# Reshaping a nanobody's loops against RsbW

The starting design was a nanobody laid across a largely beta-strand surface of the serine/threonine-protein kinase RsbW from Saccharopolyspora. All structures and binding outcomes here came from computation, not experiment.

Target sequence: MTEGAAASPEESTVVEIRIAARPGQLPVLRAVVGDLAMRSDFDVDAIADLRLAVEEACASLVQLAQPGSWLSCQLSSDAVQFAMTAEVESADGAGPRTDTFSWRVLTALADKVSTEVVAVHPGSDHLVRIELIKTRTVGP

Starting nanobody: DVQLQESGGGLVQAGGSLRLSCAASGSPSFIMDWGWWRQAPGKEREFVARITLARRTYLADSVKGRFTISIDSAENTLALQMNRLKPEDTAVYYCFAYFFEEYWGQGTQVTVSS

The two are predicted to dock like this:
Amino acid sequence: MTEGAAASPEESTVVEIRIAARPGQLPVLRAVVGDLAMRSDFDVDAIADLRLAVEEACASLVQLAQPGSWLSCQLSSDAVQFAMTAEVESADGAGPRTDTFSWRVLTALADKVSTEVVAVHPGSDHLVRIELIKTRTVGP
Amino acid sequence: DVQLQESGGGLVQAGGSLRLSCAASGSPSFIMDWGWWRQAPGKEREFVARITLARRTYLADSVKGRFTISIDSAENTLALQMNRLKPEDTAVYYCFAYFFEEYWGQGTQVTVSS
């Protein structure tokens, strides 16, 4: 038995995705997340949680995005963890509310979650960003 | 932990060019918000250039038109192309990245002689 071995700790896959900031585009992200997490030997439940976490995070960002703008996402997976950073452009400088049920779901599904609002320059639109990490669990 | 290693510094005559590189390693193996800062002797560290996830670039006024910042996500490296260098550009250049927390390289010396 030598086929299908998980990637070594020194090997990782980075995927960059830019899609229209619309809810209908999110299944693409979900599919990519599932594939990346599987290649890094995450278990079935962790993969399901991660797919949902990414979708919840990106859906929150899409709601804040300027019409006609992009959702930019960088995904990484290796033997240690799965990581995502996603961002949109927003005119009003408000980030995702962190006192909502949606945010609590997100933080329950991922091991670390944060959000930032960054002004690109004075008088400009803002970048609204969510970062998350899911650590691969080593079983008993 | 993310680790940053700069390279490409050195001595160059005014008007010359240098290309700095910063390799990111560790877990996760990507960097999404990173750039370059510099510190001249006796001065505070100052912003040079930044590139965002969406690949928007921002440069300090003092280097606009002369420096170009770029990223190679497949190799997880950041580059700073510095053209028409001036003695005022002499400094230690630091690679900077952010992912949940700030990460800094050890710095690489750039010296521009007259």

Numbering runs sequentially along each chain rather than following an antibody scheme. The nanobody's CDR1 reached target S12, V14, Q74 and R129, CDR2 lay over target T85, E87, E89 and L127, and CDR3 covered target K112–S114 and E131–I133. Each design was built on and compared with the best so far, called the reference. Replacements always refer to the nanobody.

## Across the three loops

P28L/F100I altered a CDR1 proline resting on target A83 and a CDR3 ring spanning target K112–S114 and E131–I133. The pair was predicted to bind worse and was dropped. No reliable pose emerged, though isoleucine probably could not cover the same area as the ring.

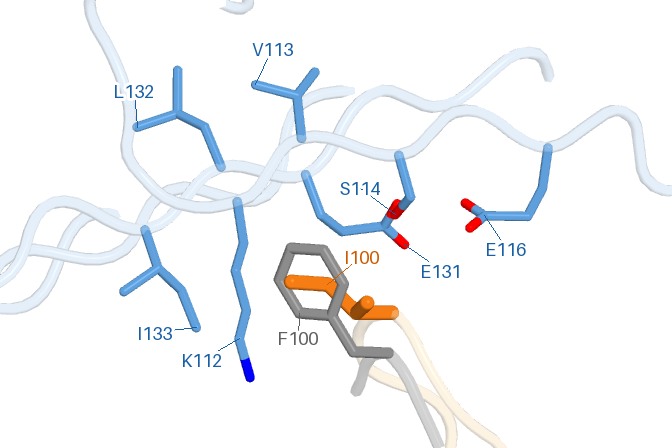
F100I near target K112–S114 and E131–I133, with the old side chain gray, the new one orange and target residues blue. These views use one predicted model apiece and draw its polar contacts as dashes; the description keeps to bonds found in a majority of the models.

T52F/E102N changed a CDR2 threonine touching target L127 and a CDR3 glutamate with no steady partner. This design was expected to be a weaker binder. Its placement was uncertain, so contacts offered no explanation.

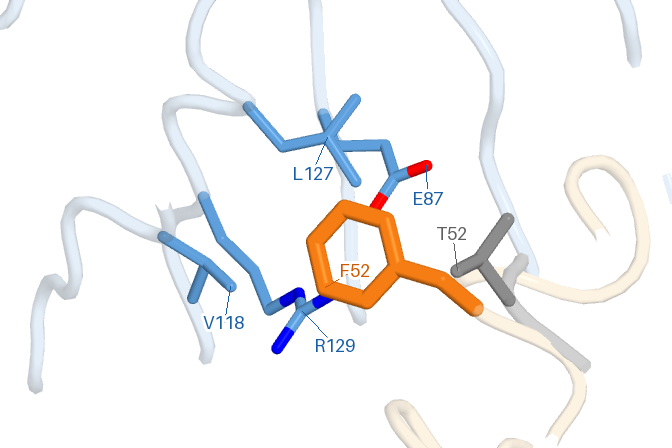
T52F, overlaid on the reference pose, near target V118 and L127.

In S29T/A54R, the serine had hydrogen-bonded to target S12, while the alanine had grazed target S72 and E87. The replacements were predicted to destabilize the complex. Without a dependable pose, crowding by the long arginine was only a possibility, and the starting design remained the reference.

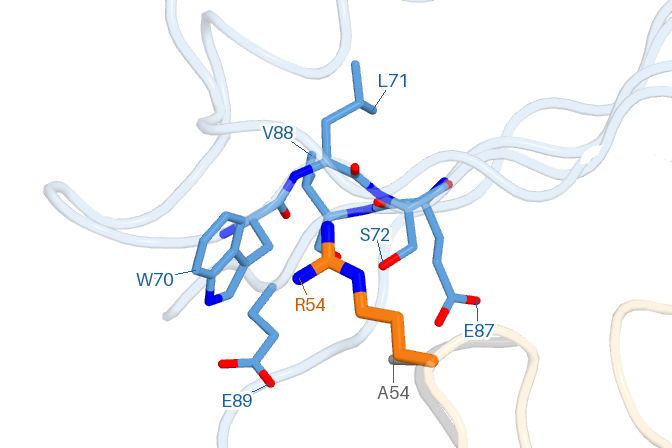
A54R, overlaid on the reference pose, near target S72 and E87.

## CDR2 and the target's V118–L127 patch

T52F/Y98H again replaced the threonine on target L127, along with a CDR3 tyrosine that leaned on and hydrogen-bonded to target E116. The design was predicted to bind better and became the reference. F52 reached target V118 as well as L127, and H98 hydrogen-bonded to target E116 and E131. Both plausibly helped, but neither was tested alone, and T52F had fared differently alongside E102N.

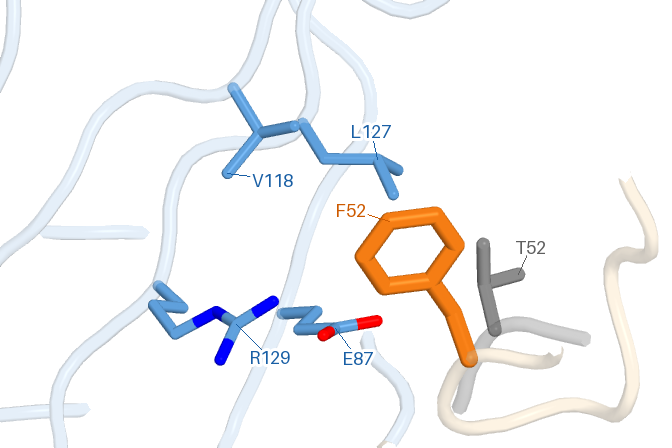
T52F near target V118, L127 and R129.

F52S/A54S replaced the ring on target V118 and L127 and the alanine skimming target R18 and S72. A weaker binder was expected, and the reference stood. S54 gained a backbone hydrogen bond to target E87, but S52 only brushed E87 and L127. The lost hydrophobic cover probably outweighed the new bond.

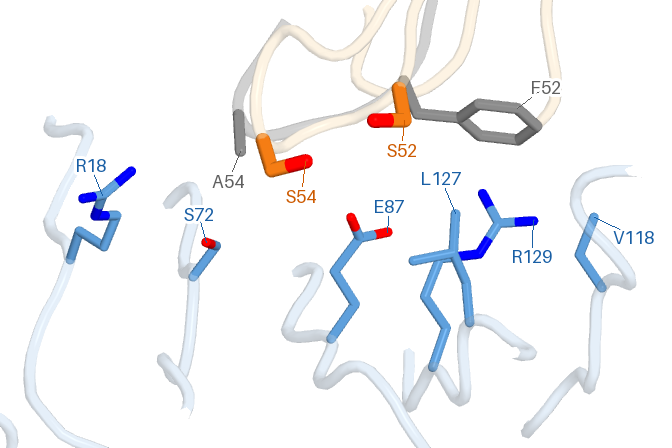
F52S/A54S near target S72, E87, V118 and L127.

## CDR1 and CDR3 along the central strands

D33P/F99W changed the aspartate salt-bridged to target R129 and the phenylalanine against target A83, E131 and I133. It was predicted to bind far worse and was discarded. The model found no convincing pose. Proline cannot supply the charge, and tryptophan may have been too bulky.

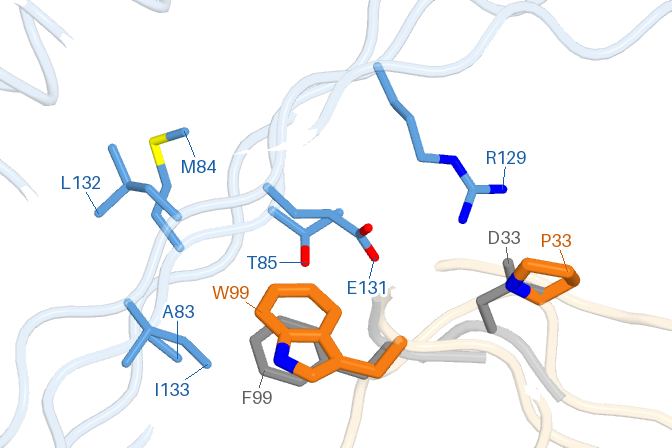
D33P/F99W, overlaid on the reference pose, near target A83, R129 and I133.

F99H changed only the ring against target A83, E131 and I133. This was predicted to destabilize the complex severely, so F99 stayed. The pose was unreliable, but a smaller, polar ring probably suited the nonpolar A83 and I133 poorly.

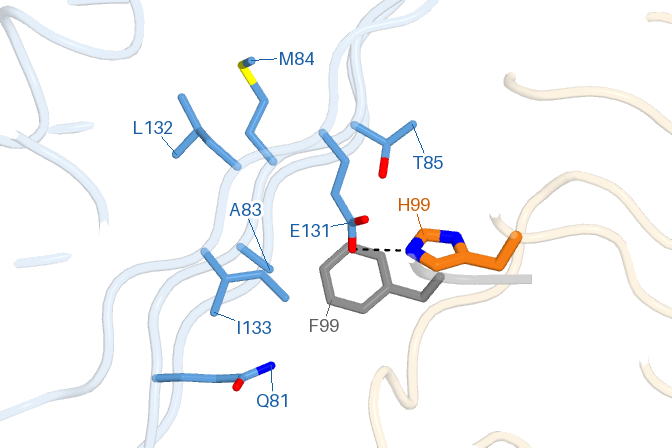
F99H near target A83, E131 and I133.

S27K/M32N replaced a serine that hydrogen-bonded to target D78 and Q81 and touched V80, plus a methionine lying against target Q74. The result was expected to be a much stronger binder and took over as the reference. K27 had no lasting contact, whereas N32 kept Q74 and added packing and a hydrogen bond with target T85. Nanobody F30 shifted from target V14 and Q74 to S76, Q81 and A83, and H98 lost its bond to target E116. A short amide plausibly suited the polar Q74 and T85, although the paired replacements could not be credited separately.

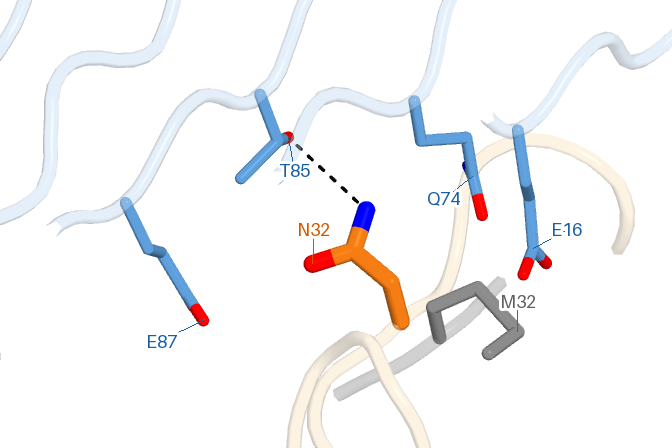
M32N near target Q74, T85 and E87.

F99L exchanged the ring, now against target A83 and I133, for a branched side chain. Binding was predicted to be worse, and the replacement was not kept. L99 made only a glancing contact with target E131, suggesting that hydrophobicity without phenylalanine's shape and reach was insufficient.

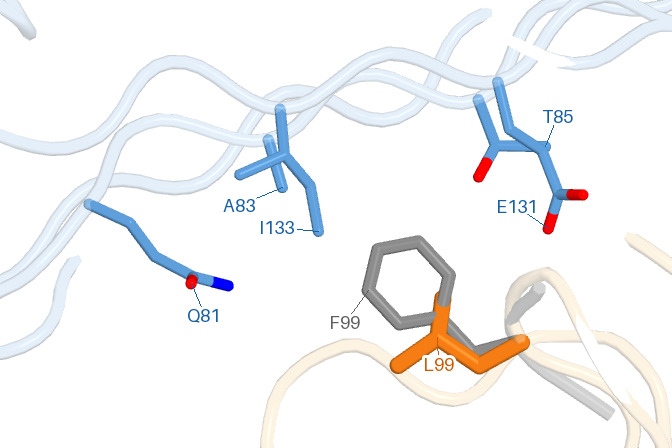
F99L near target A83, E131 and I133.

D33N put an amide in place of the carboxylate paired with target R129. The prediction was for far worse binding, so D33 stayed. No trustworthy pose was obtained, but since the side chains are nearly the same size, the missing negative charge was the likely cause.

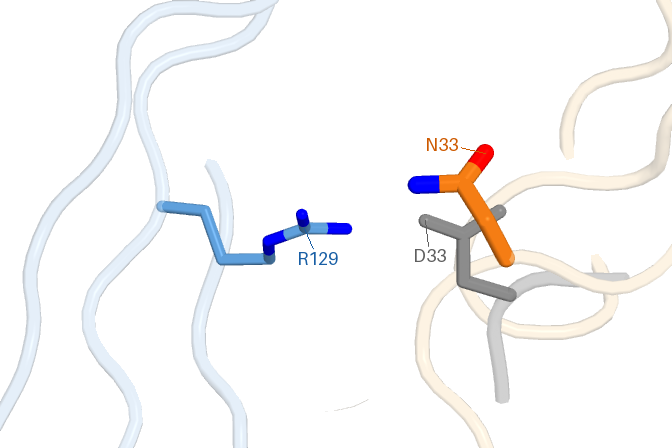
D33N, overlaid on the reference pose, beside target R129.

I31T/F100K changed an isoleucine in faint contact with target Q74 and the phenylalanine spanning target K112–S114 and E131–I133, whose backbone also hydrogen-bonded to E131. A much weaker binder was expected, and both were dropped. The binder could not be placed reliably. Lysine may have sacrificed broad packing while bringing positive charge near target K112.

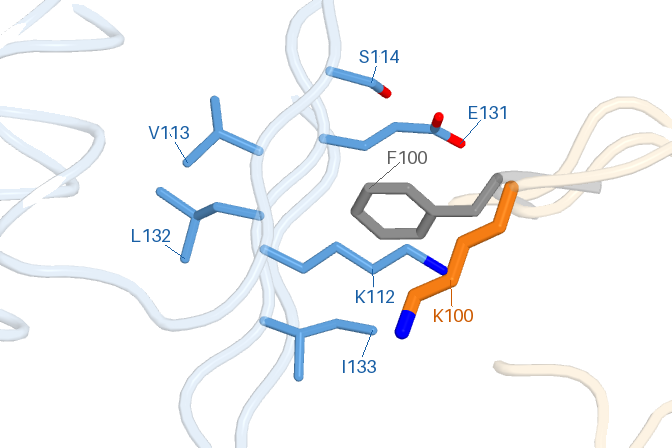
F100K, overlaid on the reference pose, near target K112, E131 and I133.

## CDR1 near target Q74 and S76

F30W/F52Y enlarged two rings, one against target S76, Q81 and A83, the other against target V118, V120 and L127. The pair was predicted to destabilize the complex greatly and was set aside. Y52 kept the same partners, while W30 touched target V14 and hydrogen-bonded to S76. Nanobody S29 lost its bond to target S12, and N32 gained one to target Q74. CDR1 may have been displaced, but the contacts did not clearly explain so large a loss.

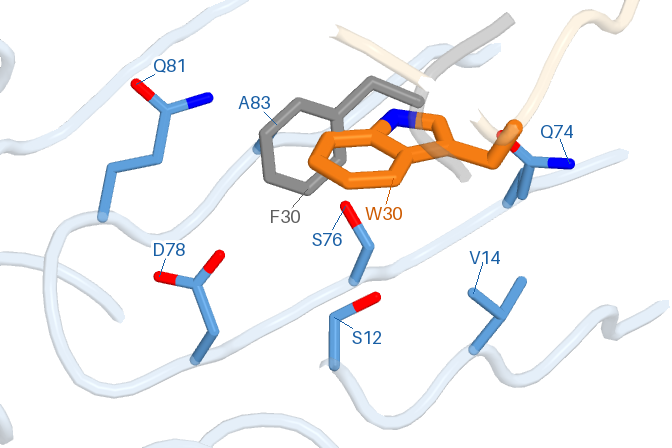
F30W near target V14, S76, Q81 and A83.

I31L moved the branch point of a side chain that scarcely reached target Q74. The design was predicted to bind better and became the reference. L31 was equally peripheral, but nanobody S29 gained a hydrogen bond to target S76 and F99 regained target E131, while F30 lost its packing against target S76, Q81 and A83. The benefit was probably indirect, through the way the loop settled.

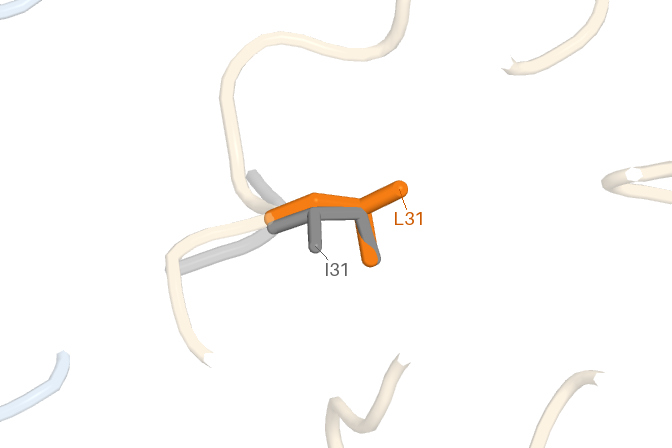
I31L, with no target residue close enough to be drawn.

## Around target T85, E89 and E131

N32Y/R56D replaced the asparagine against target Q74 and T85 and a CDR2 arginine that salt-bridged to target E89 and lay along L127. Far worse binding was predicted, and the reference was unchanged. No credible pose resulted. Aspartate would be expected to repel E89, and tyrosine may have crowded T85.

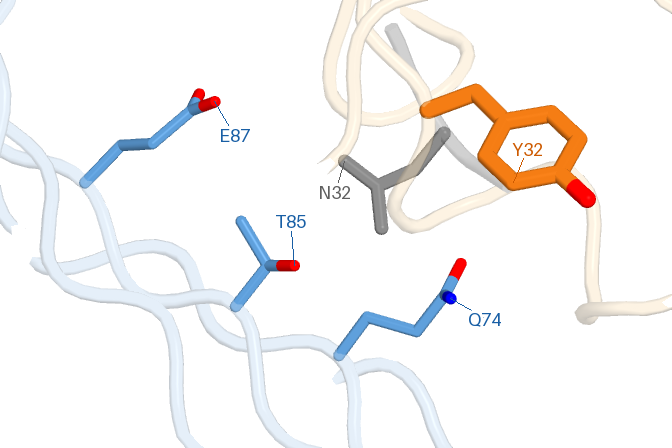
N32Y, overlaid on the reference pose, near target Q74 and T85.

N32H/R56K changed the same residues, the partners of target Q74, T85, E89 and L127. This design was expected to be a much weaker binder and was discarded. H32 hydrogen-bonded to target T85 and E131 but left Q74, and K56 kept the salt bridge without arginine's packing. Nanobody K27 and R55 gained salt bridges to target D78 and E16, while S29 lost its bonds to target Q74 and S76. Extra charge pairs apparently did not compensate for the poorer fit.

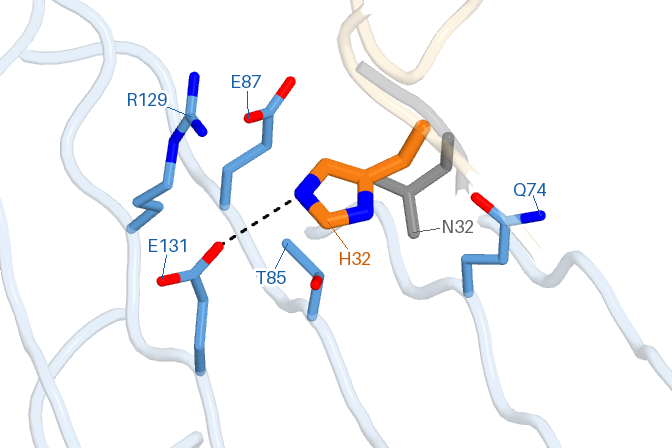
N32H near target Q74, T85 and E131.

N32L/F100R altered the hydrogen-bond partner of target T85 and the ring over target K112–S114 and E131–I133. It was predicted to destabilize the complex sharply and was not retained. The pose was unresolved, but leucine lacks a hydrogen-bonding side chain, and arginine probably substituted poorly for the ring.

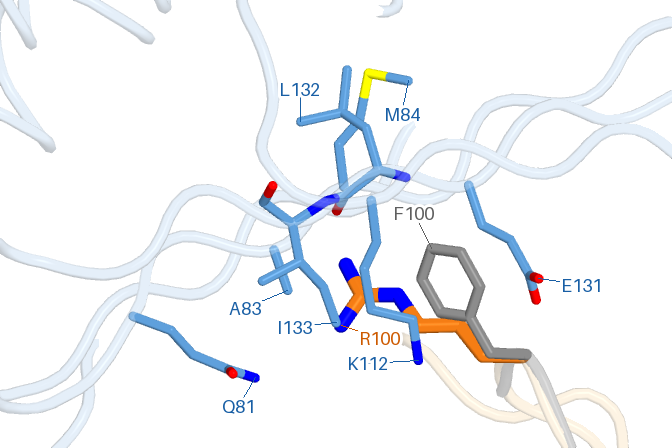
F100R, overlaid on the reference pose, near target K112, E131 and I133.

H98P/F100W replaced the histidine, now hydrogen-bonded to target R129 and E131, and that same broadly contacting ring. The design was predicted to bind far worse and was dropped. With no secure pose, either the loss of histidine's bonds, a distorted loop or tryptophan's bulk could have been responsible.

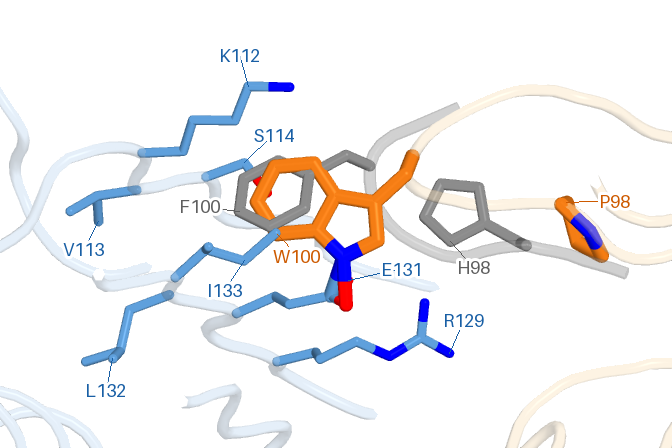
H98P/F100W near target K112, R129, E131 and I133.

R56V shortened and neutralized the side chain against target E89 and L127. A weaker binder was expected, so R56 stayed. V56 only skimmed target E89 and V120. A new salt bridge from nanobody R55 to target E16 apparently did not replace the lost charge pairing and packing.

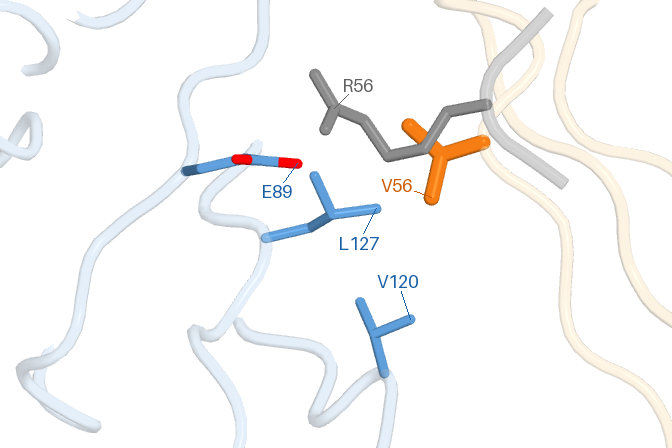
R56V near target E89, V120 and L127.

## What the RsbW surface favors

The best design carried S27K/I31L/M32N/T52F/Y98H. It was predicted to bind far better than the start, with a confidently modelled interface.

Final nanobody: DVQLQESGGGLVQAGGSLRLSCAASGKPSFLNDWGWWRQAPGKEREFVARIFLARRTYLADSVKGRFTISIDSAENTLALQMNRLKPEDTAVYYCFAHFFEEYWGQGTQVTVSS

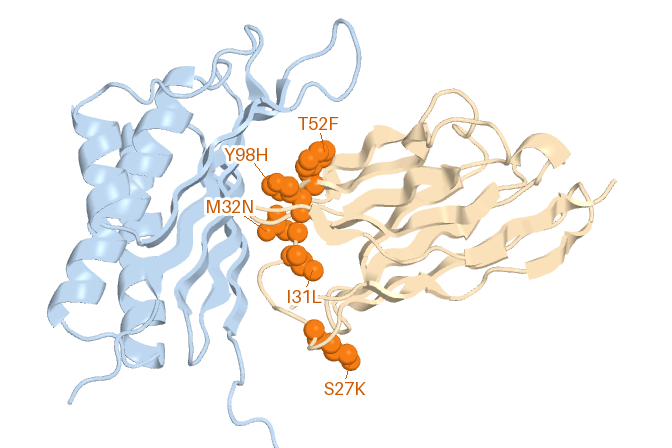
The final complex, with the target pale blue, the nanobody pale orange and side chains differing from the start as orange spheres.

The predictions favored hydrophobic rings flanking a polar centre. The clearest single-position evidence supported phenylalanine at nanobody position 99 against target A83 and I133, negative charge at 33 facing target R129, arginine at 56 reaching target E89 and L127, and leucine over isoleucine at 31, probably for loop shape.

Paired replacements gave less direct support for F100 across target K112–S114 and E131–I133, F52 over target V118, V120 and L127, a compact amide at 32 against target Q74 and T85, and H98 bonding to target R129 and E131.

The predictions argued against neutralizing D33, shortening R56 or exchanging the CDR3 phenylalanines. Bigger rings appeared only in designs with weaker predicted binding, wherever they replaced phenylalanine, and added hydrogen bonds or salt bridges were no guarantee of improvement when existing contacts were lost.